# Substitutions in an antibody Fv against Weissella Veg protein

The target was Veg protein from Weissella: MPLELNEIKQQLDDHLGQQITLVTHESRHRTIEHQAIVRETFPAVFVLDLEQTGHEFDRASFSYTDILTENIEITFS

The starting Fv, numbered sequentially along each chain: VH: EVQLVESGGGLVQPGGSLRLSCAASGFTISSYIMHWVRQSPGKGLEWVARINISFNLKRYADSVKGRFTISADTSKNTAYLQMNSLRAEDTAIYYCSRSDRQLRRTPAYWGQGTLVTVSS VL: DIQMTQSPILLSASVGDRVTITCRASQDIDDDLAWYQQRTNGSPRLLIYSADDLASGVPSRFSGSRSGTDFTLTISSLQPEDIADYYCQQYYSETRTFGAGTKVEIK

Every structure and binding outcome here was computed, and none was measured.

## Step 1: heavy-chain Phe55Leu and Asn56Gly, light-chain Asp31Glu

These substitutions reduced predicted binding relative to the starting design, which remained the running best. In CDR-H2, Phe55 had rested against the target's Ile8, Gln11, Ile67, Ile74 and Phe76, a largely hydrophobic patch. The smaller leucine reached only Gln11 and Phe76, and the pose shifted. Gly56 gave up a marginal contact, while light-chain Glu31 lost the aspartate's salt bridge to target Arg28. Poorer filling of the patch and the lost charge pair may both have mattered.

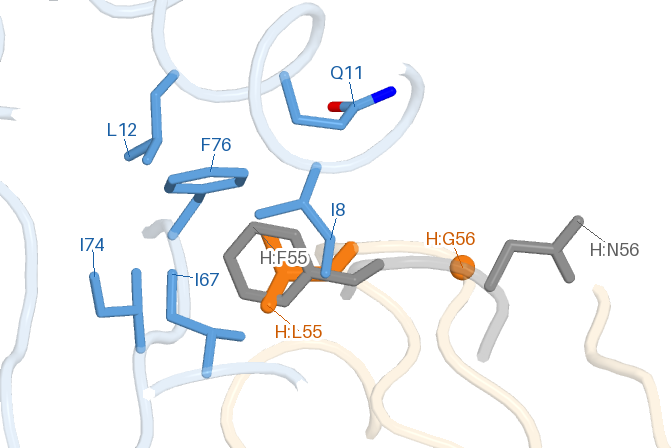
Heavy-chain Phe55Leu and Asn56Gly near target Ile8, Ile67 and Phe76, with old side chains gray, new ones orange and target residues blue. In every panel, a dashed line is a polar contact in that particular model; only those that persist from model to model count as bonds in the text.

## Step 2: heavy-chain Ser31Lys, Leu57Tyr and Arg59His

Predicted binding was greatly reduced, and the variant was dropped. It could not be placed reliably on the target, so only the old contacts offered clues. Leu57 had nestled against target Glu4, Ile8 and Leu68, Arg59 had formed a salt bridge with Glu4, and Ser31 had grazed Thr75. Tyrosine may have been too bulky, and the shorter, mostly neutral histidine was unlikely to replace that bridge.

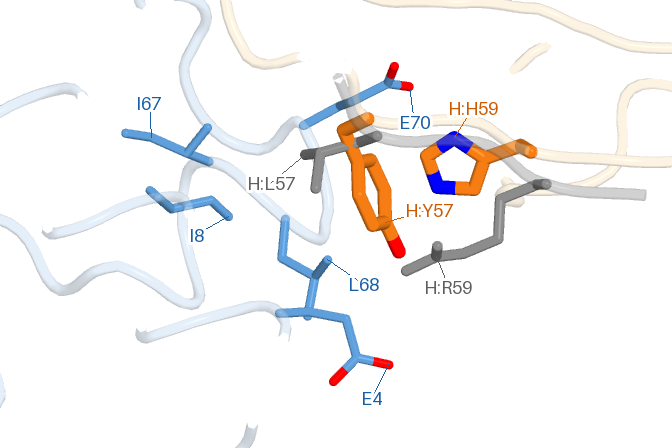
Heavy-chain Leu57Tyr and Arg59His with target Glu4, Ile8 and Leu68.

## Step 3: heavy-chain Ser31His, Met34Ile and Ser54Asn

This combination was a better predicted binder and became the running best. Asn54 kept the serine's contact with target Phe76 and added a hydrogen bond to the backbone of Ile74, a strand residue. An amide suits exposed backbone because it can both donate and accept hydrogen bonds. His31 in CDR-H1 settled against target Thr75, and heavy-chain Arg101 gained a salt bridge to target Glu33. Position 34 stayed off the interface. No substitution could be credited alone.

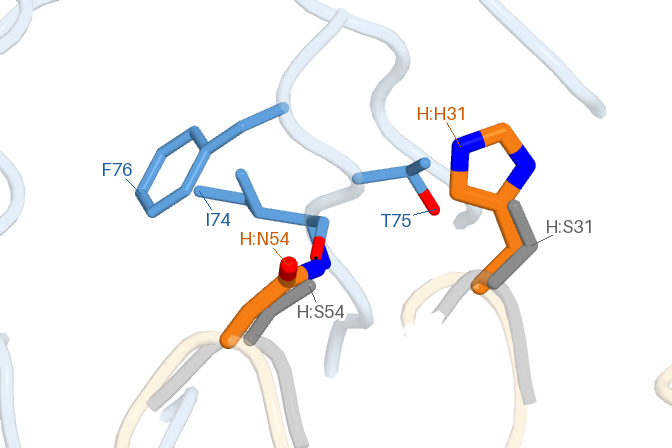
Heavy-chain Ser54Asn and Ser31His with target Ile74, Thr75 and Phe76.

## Step 4: heavy-chain Arg50Tyr and Arg104Gln

Predicted binding was essentially unchanged, so the running best stood. Tyr50 replaced a salt bridge to the target's loop residue Glu70 with a hydrogen bond and packing, while heavy-chain Arg105 lost its own bridge to Glu70. In CDR-H3, Gln104 hydrogen-bonded to target Thr31, where the arginine had held no lasting contact. The new neutral interactions may have offset the lost charged ones.

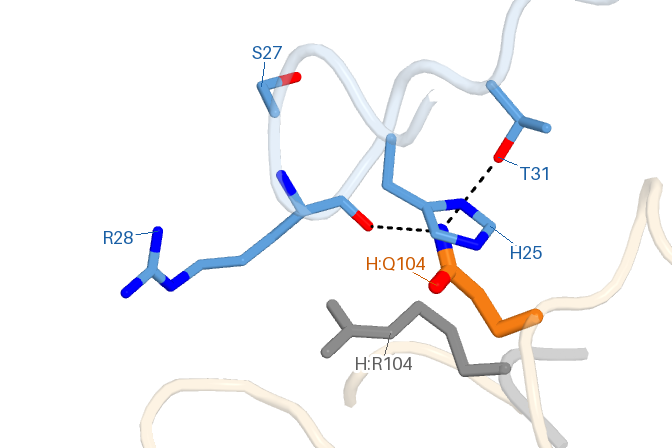
Heavy-chain Arg104Gln with target His25 and Thr31.

## Step 5: heavy-chain Asn54Asp and Leu57Asp

The pair made a far poorer predicted binder and was discarded. No dependable complex emerged. Unlike asparagine, an ionized aspartate side chain cannot donate a hydrogen bond, which may have spoiled the link to target Ile74. Asp57 would have put a negative charge beside target Glu4 and the nonpolar Ile8 and Leu68.

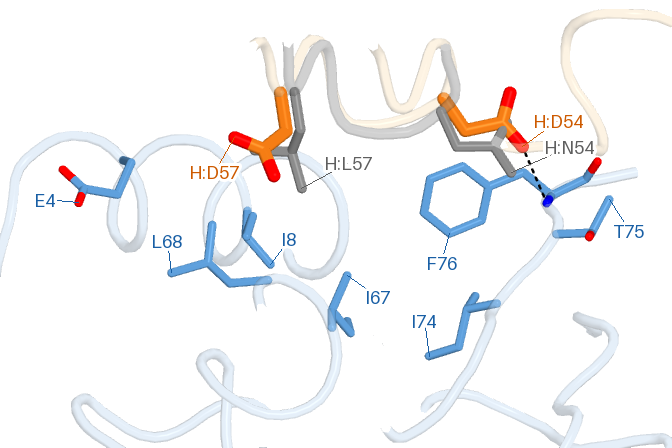
Heavy-chain Asn54Asp and Leu57Asp with target Glu4, Ile8, Leu68 and Ile74.

## Step 6: heavy-chain Ile33Tyr, light-chain Glu94Thr

Predicted binding improved, and both substitutions were carried forward. Ile33 in CDR-H1 had only brushed target Glu70, whereas the larger tyrosine lay against Glu70 and Glu73. In CDR-L3, Glu94 had skimmed target Leu68, but threonine fitted against Thr69 and Glu70. Closer packing and one less negative charge near an acidic surface plausibly outweighed a lost hydrogen bond between light-chain Asp53 and target His29.

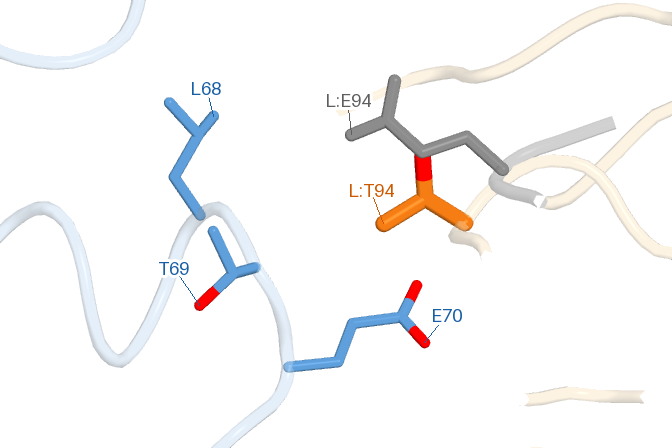
Light-chain Glu94Thr with target Leu68, Thr69 and Glu70.

## Step 7: heavy-chain Tyr33Leu, light-chain Arg96His

These left predicted binding about the same and were not kept. Leu33 hardly reached target Glu70, His96 in CDR-L3 lost the salt bridge to it, and light-chain Thr94 lost its packing. New contacts elsewhere, including a hydrogen bond from heavy-chain Arg101 to target Thr75, may have compensated. Neither the tyrosine nor the arginine appeared indispensable.

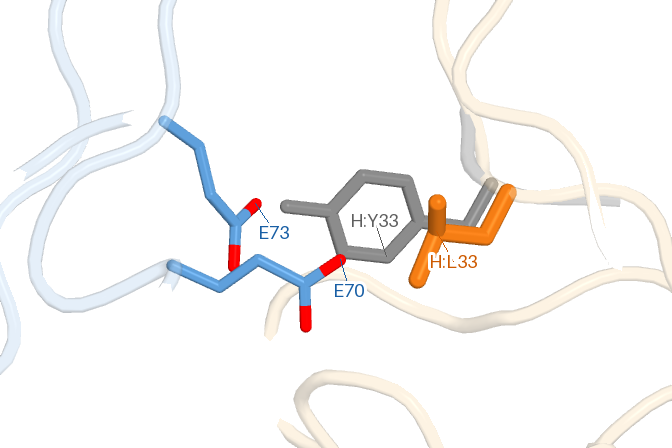
Heavy-chain Tyr33Leu with target Glu70 and Glu73.

## Step 8: heavy-chain Phe55Met, light-chain Ser50Leu and Asp52Asn

Predicted binding was sharply reduced, and the running best was retained. Met55 covered much of the phenylalanine's patch but missed target Ile74. In CDR-L2, Leu50 exchanged a backbone-mediated hydrogen bond with target His29 for packing against Arg28 and His29, while position 52 remained peripheral. A flexible methionine may have filled the patch less well than a rigid ring, though these modest contact changes did not fully explain so large a drop.

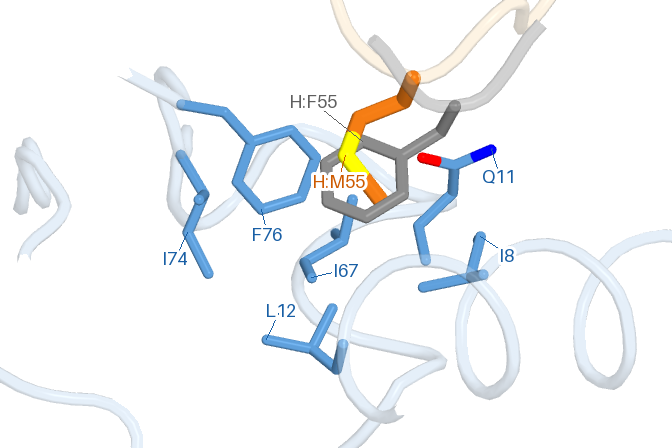
Heavy-chain Phe55Met with target Ile8, Ile67, Ile74 and Phe76.

## Step 9: light-chain Ala55Gln

The substitution left predicted binding effectively unchanged and was set aside. Neither residue engaged the target from this CDR-L2 position. Contacts appeared elsewhere, including a salt bridge between heavy-chain Arg104 and target Glu73, but brought no evident benefit.

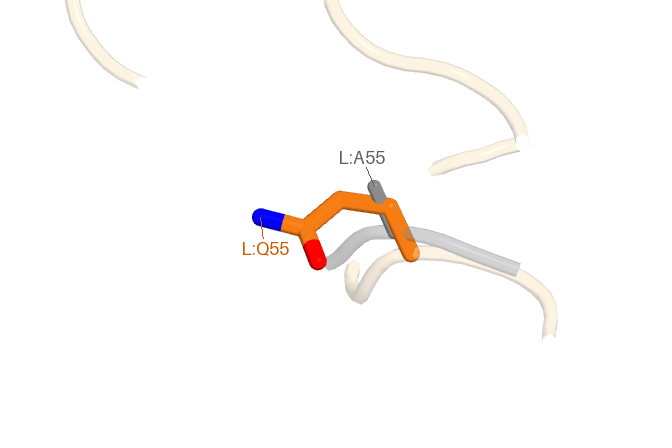
Light-chain Ala55Gln, with no target residue near enough to draw.

## Step 10: light-chain Asp31Thr and Asp53Ser

With these, predicted binding held steady, and the running best stayed. Asp31 in CDR-L1, by then hydrogen-bonded to target His29, gave way to a threonine resting on Arg28. Ser53 in CDR-L2 made a hydrogen bond to His29, which Asp53 had only grazed. This target loop seemed to accept small neutral polar partners as readily as acidic ones.

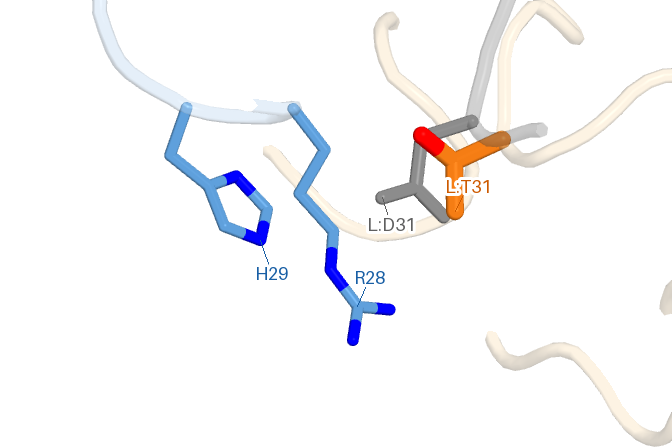
Light-chain Asp31Thr with target Arg28 and His29.

## Step 11: heavy-chain Arg101Gln and Leu103Met, light-chain Ser50Ala

The variant was neither a better nor a poorer predicted binder and was not adopted. In CDR-H3, Gln101 held target Glu33 by a hydrogen bond instead of a salt bridge, and Met103 lost the leucine's contact with target Val23. Light-chain Ala50 leaned on target His29 in place of hydrogen bonding. New backbone hydrogen bonds involving heavy-chain Asn54 and Gln102 may have balanced these losses.

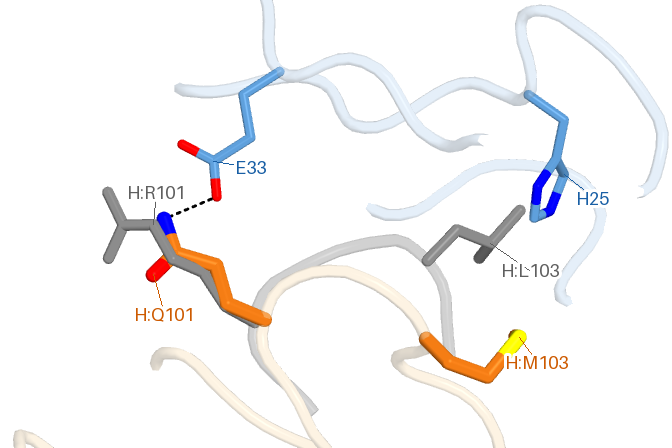
Heavy-chain Leu103Met and Arg101Gln with target His25 and Glu33, the old binder overlaid on the new pose.

## Step 12: heavy-chain Phe55Ser and Lys58Glu, light-chain Thr94Phe

A much poorer predicted binder resulted, and it was abandoned. The model found no convincing placement. Serine would have left the hydrophobic patch largely uncovered, Glu58 would have brought like charge near target Glu4, and Phe94 might have crowded target Thr69 and Glu70. Any of these could have contributed.

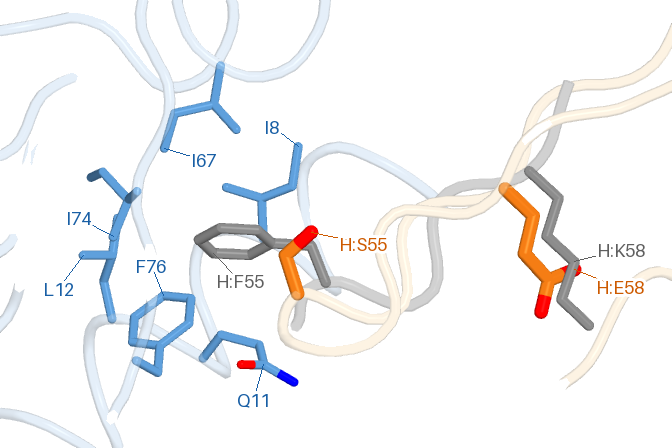
Heavy-chain Phe55Ser and Lys58Glu with target Ile8, Ile67, Ile74 and Phe76.

## Step 13: heavy-chain Arg50Thr and Leu103Gly, light-chain Thr94Asn

Predicted binding was reduced, leaving the running best in place. Thr50 lost the salt bridge to target Glu70 and, unlike the earlier tyrosine, offered nothing in exchange. Light-chain Asn94 only skirted target Thr69 and Glu70. Gly103 traded contact with target Val23 for a hydrogen bond from its backbone to His25. A looser hold around Glu70 was one plausible cause.

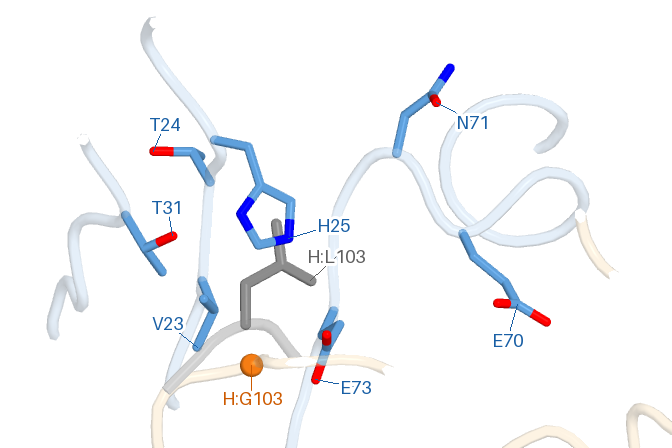
Heavy-chain Leu103Gly with target Val23, His25 and Thr31.

## Step 14: heavy-chain Leu57Phe and Leu103Tyr, light-chain Asp31Ser

This set greatly reduced predicted binding and was not retained. Its position on the target was uncertain. Leu103 had touched target Val23, and light-chain Asp31 had bonded to His29, though threonine had been tolerated there. Tyrosine, aspartate and now phenylalanine at heavy-chain 57 had all accompanied large losses, suggesting that the site by target Ile8 and Leu68 needed leucine's size as well as its nonpolar character.

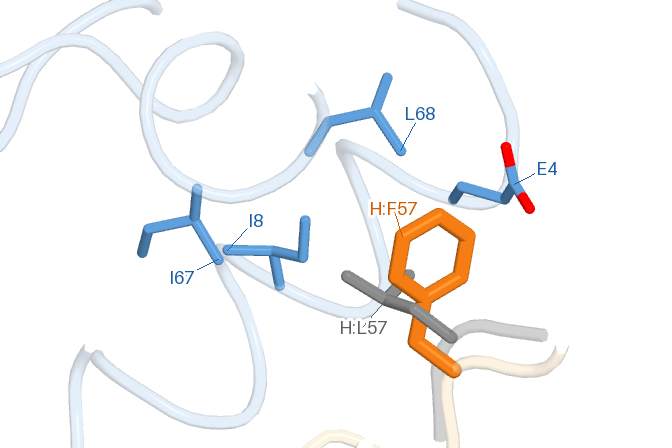
Heavy-chain Leu57Phe with target Glu4, Ile8 and Leu68.

## Step 15: heavy-chain Pro107Met

Predicted binding showed no real change, so proline stayed. This CDR-H3 position made no persistent target contact in either form. Nearby Arg104 gained contacts with target Glu73 and Thr75, perhaps through a small loop adjustment, without a net gain.

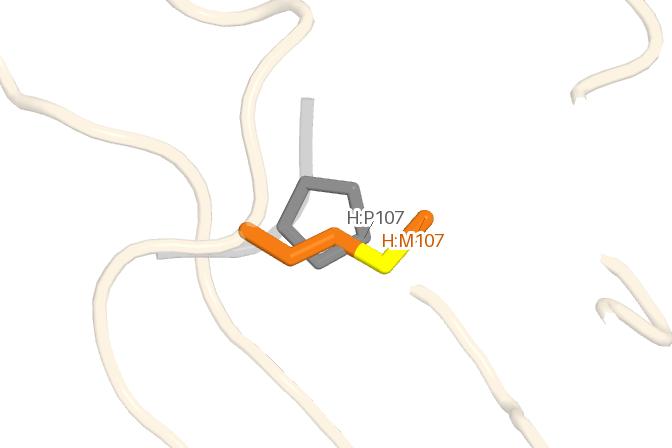
Heavy-chain Pro107Met, with no target residue within drawing range.

## Step 16: heavy-chain Phe55Lys and Arg104Thr

Together these gave a far poorer predicted binder, which was dropped. No trustworthy binding arrangement was found. Lysine would have driven a charge into the hydrophobic patch, a costly place to shed water. Arg104 had been hydrogen-bonded to target Thr31, but its earlier replacement by glutamine had been tolerated, making position 55 the likelier cause.

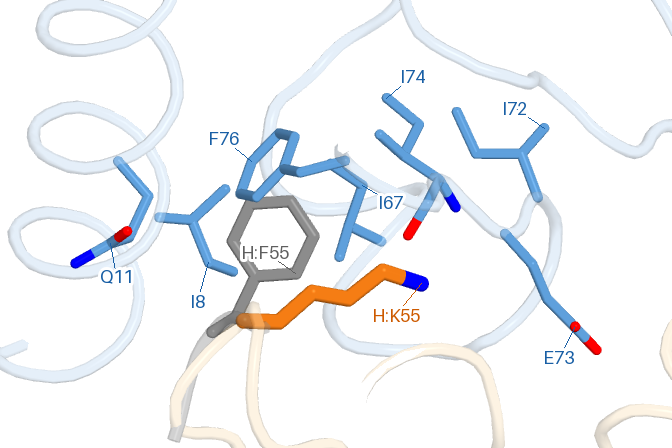
Heavy-chain Phe55Lys, overlaid on the earlier design's pose, with target Ile8, Ile67, Ile74 and Phe76.

## Step 17: heavy-chain His31Ser, Ser99Gly and Gln102Glu

Predicted binding was improved, making this the new running best. Restoring Ser31 loosened the contact with target Thr75, so histidine was evidently not required. Glu102 hydrogen-bonded through its backbone to target Thr31, which glutamine had only brushed. Arg104 gained a salt bridge to target Glu33 and packing against Glu73, and Asn54 bonded to the backbone of target Phe76. Gly99 made no contact but may have helped CDR-H3 settle. Similar contacts had appeared before without benefit, so the cause remained uncertain.

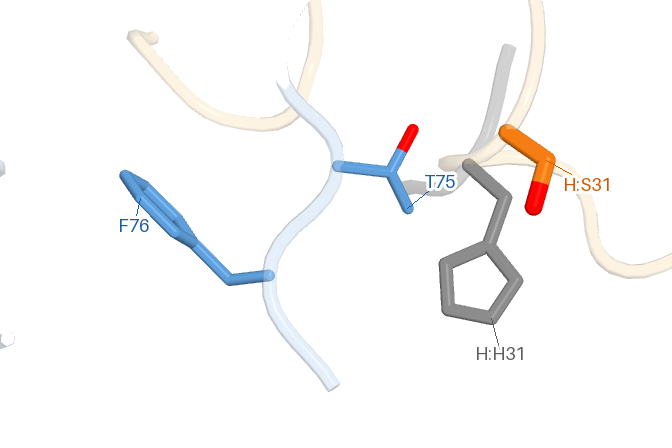
Heavy-chain His31Ser with target Thr75 and Phe76.

## Step 18: heavy-chain Leu103Ser

This single substitution produced a better predicted binder and was kept. Leu103 had by then only grazed target Thr31, and serine made no sustained contact. Light-chain Asp53 gained packing against target His29, while heavy-chain Arg104 lost its bridge to Glu33. The contacts did not explain the improvement, although a small polar residue may have suited a position that buried little surface.

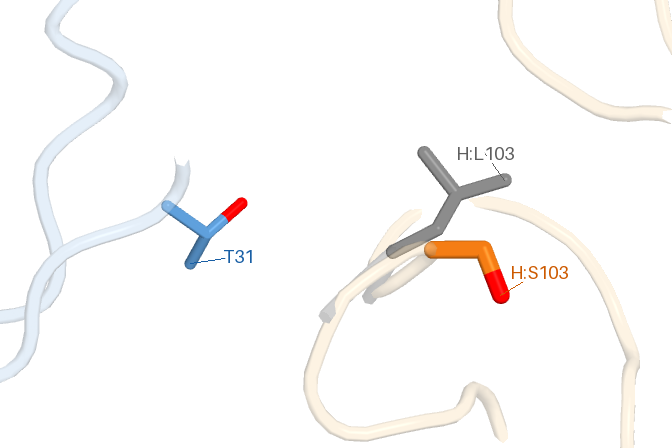
Heavy-chain Leu103Ser with target Thr31.

## The final design

The best design overall came from step 18: VH: EVQLVESGGGLVQPGGSLRLSCAASGFTISSYYIHWVRQSPGKGLEWVARININFNLKRYADSVKGRFTISADTSKNTAYLQMNSLRAEDTAIYYCSRGDRESRRTPAYWGQGTLVTVSS VL: DIQMTQSPILLSASVGDRVTITCRASQDIDDDLAWYQQRTNGSPRLLIYSADDLASGVPSRFSGSRSGTDFTLTISSLQPEDIADYYCQQYYSTTRTFGAGTKVEIK

It was a far better predicted binder than the start, with a confidently modelled interface. It carried heavy-chain Ile33Tyr, Met34Ile, Ser54Asn, Ser99Gly, Gln102Glu and Leu103Ser, plus light-chain Glu94Thr.

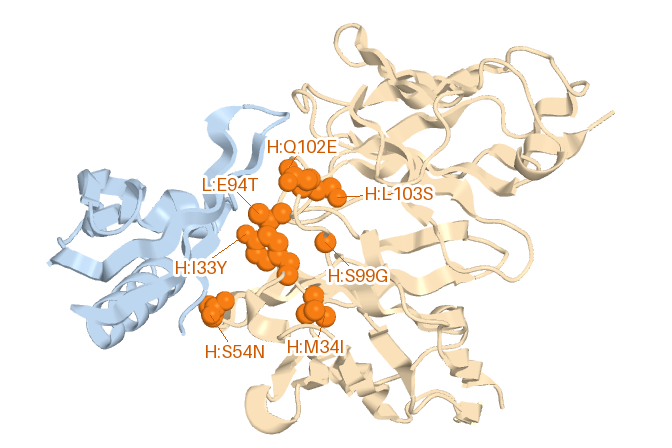
The final complex, with the target pale blue, the binder pale orange and side chains that differ from the start as orange spheres.

## What the predictions favored against this target

The predictions favored a close hydrophobic fit from CDR-H2. Heavy-chain Phe55 covered target Ile8, Gln11, Leu12, Ile67, Ile74 and Phe76, with Leu57 against Ile8 and Leu68. Every variant altering either residue was a poorer predicted binder, though each also carried other substitutions. Alongside them, heavy-chain Asn54 supplied an amide for the backbone of target Ile74 and Phe76, and Arg59 paired with target Glu4.

Around target Glu70, the favored arrangement combined positive charge from heavy-chain Arg50 and light-chain Arg96 with packing from heavy-chain Tyr33 and light-chain Thr94, although some exchanges there were tolerated. CDR-H3 did best with Glu102 bonding through its backbone to target Thr31, Arg104 pairing with target Glu73, and a small serine at 103. The target's Arg28 and His29 accepted acidic or small polar light-chain partners.

The predictions argued against smaller, flexible or charged replacements for heavy-chain Phe55, aromatic or acidic residues at heavy-chain 57, and, more tentatively, a side chain at heavy-chain 50 too short to reach target Glu70.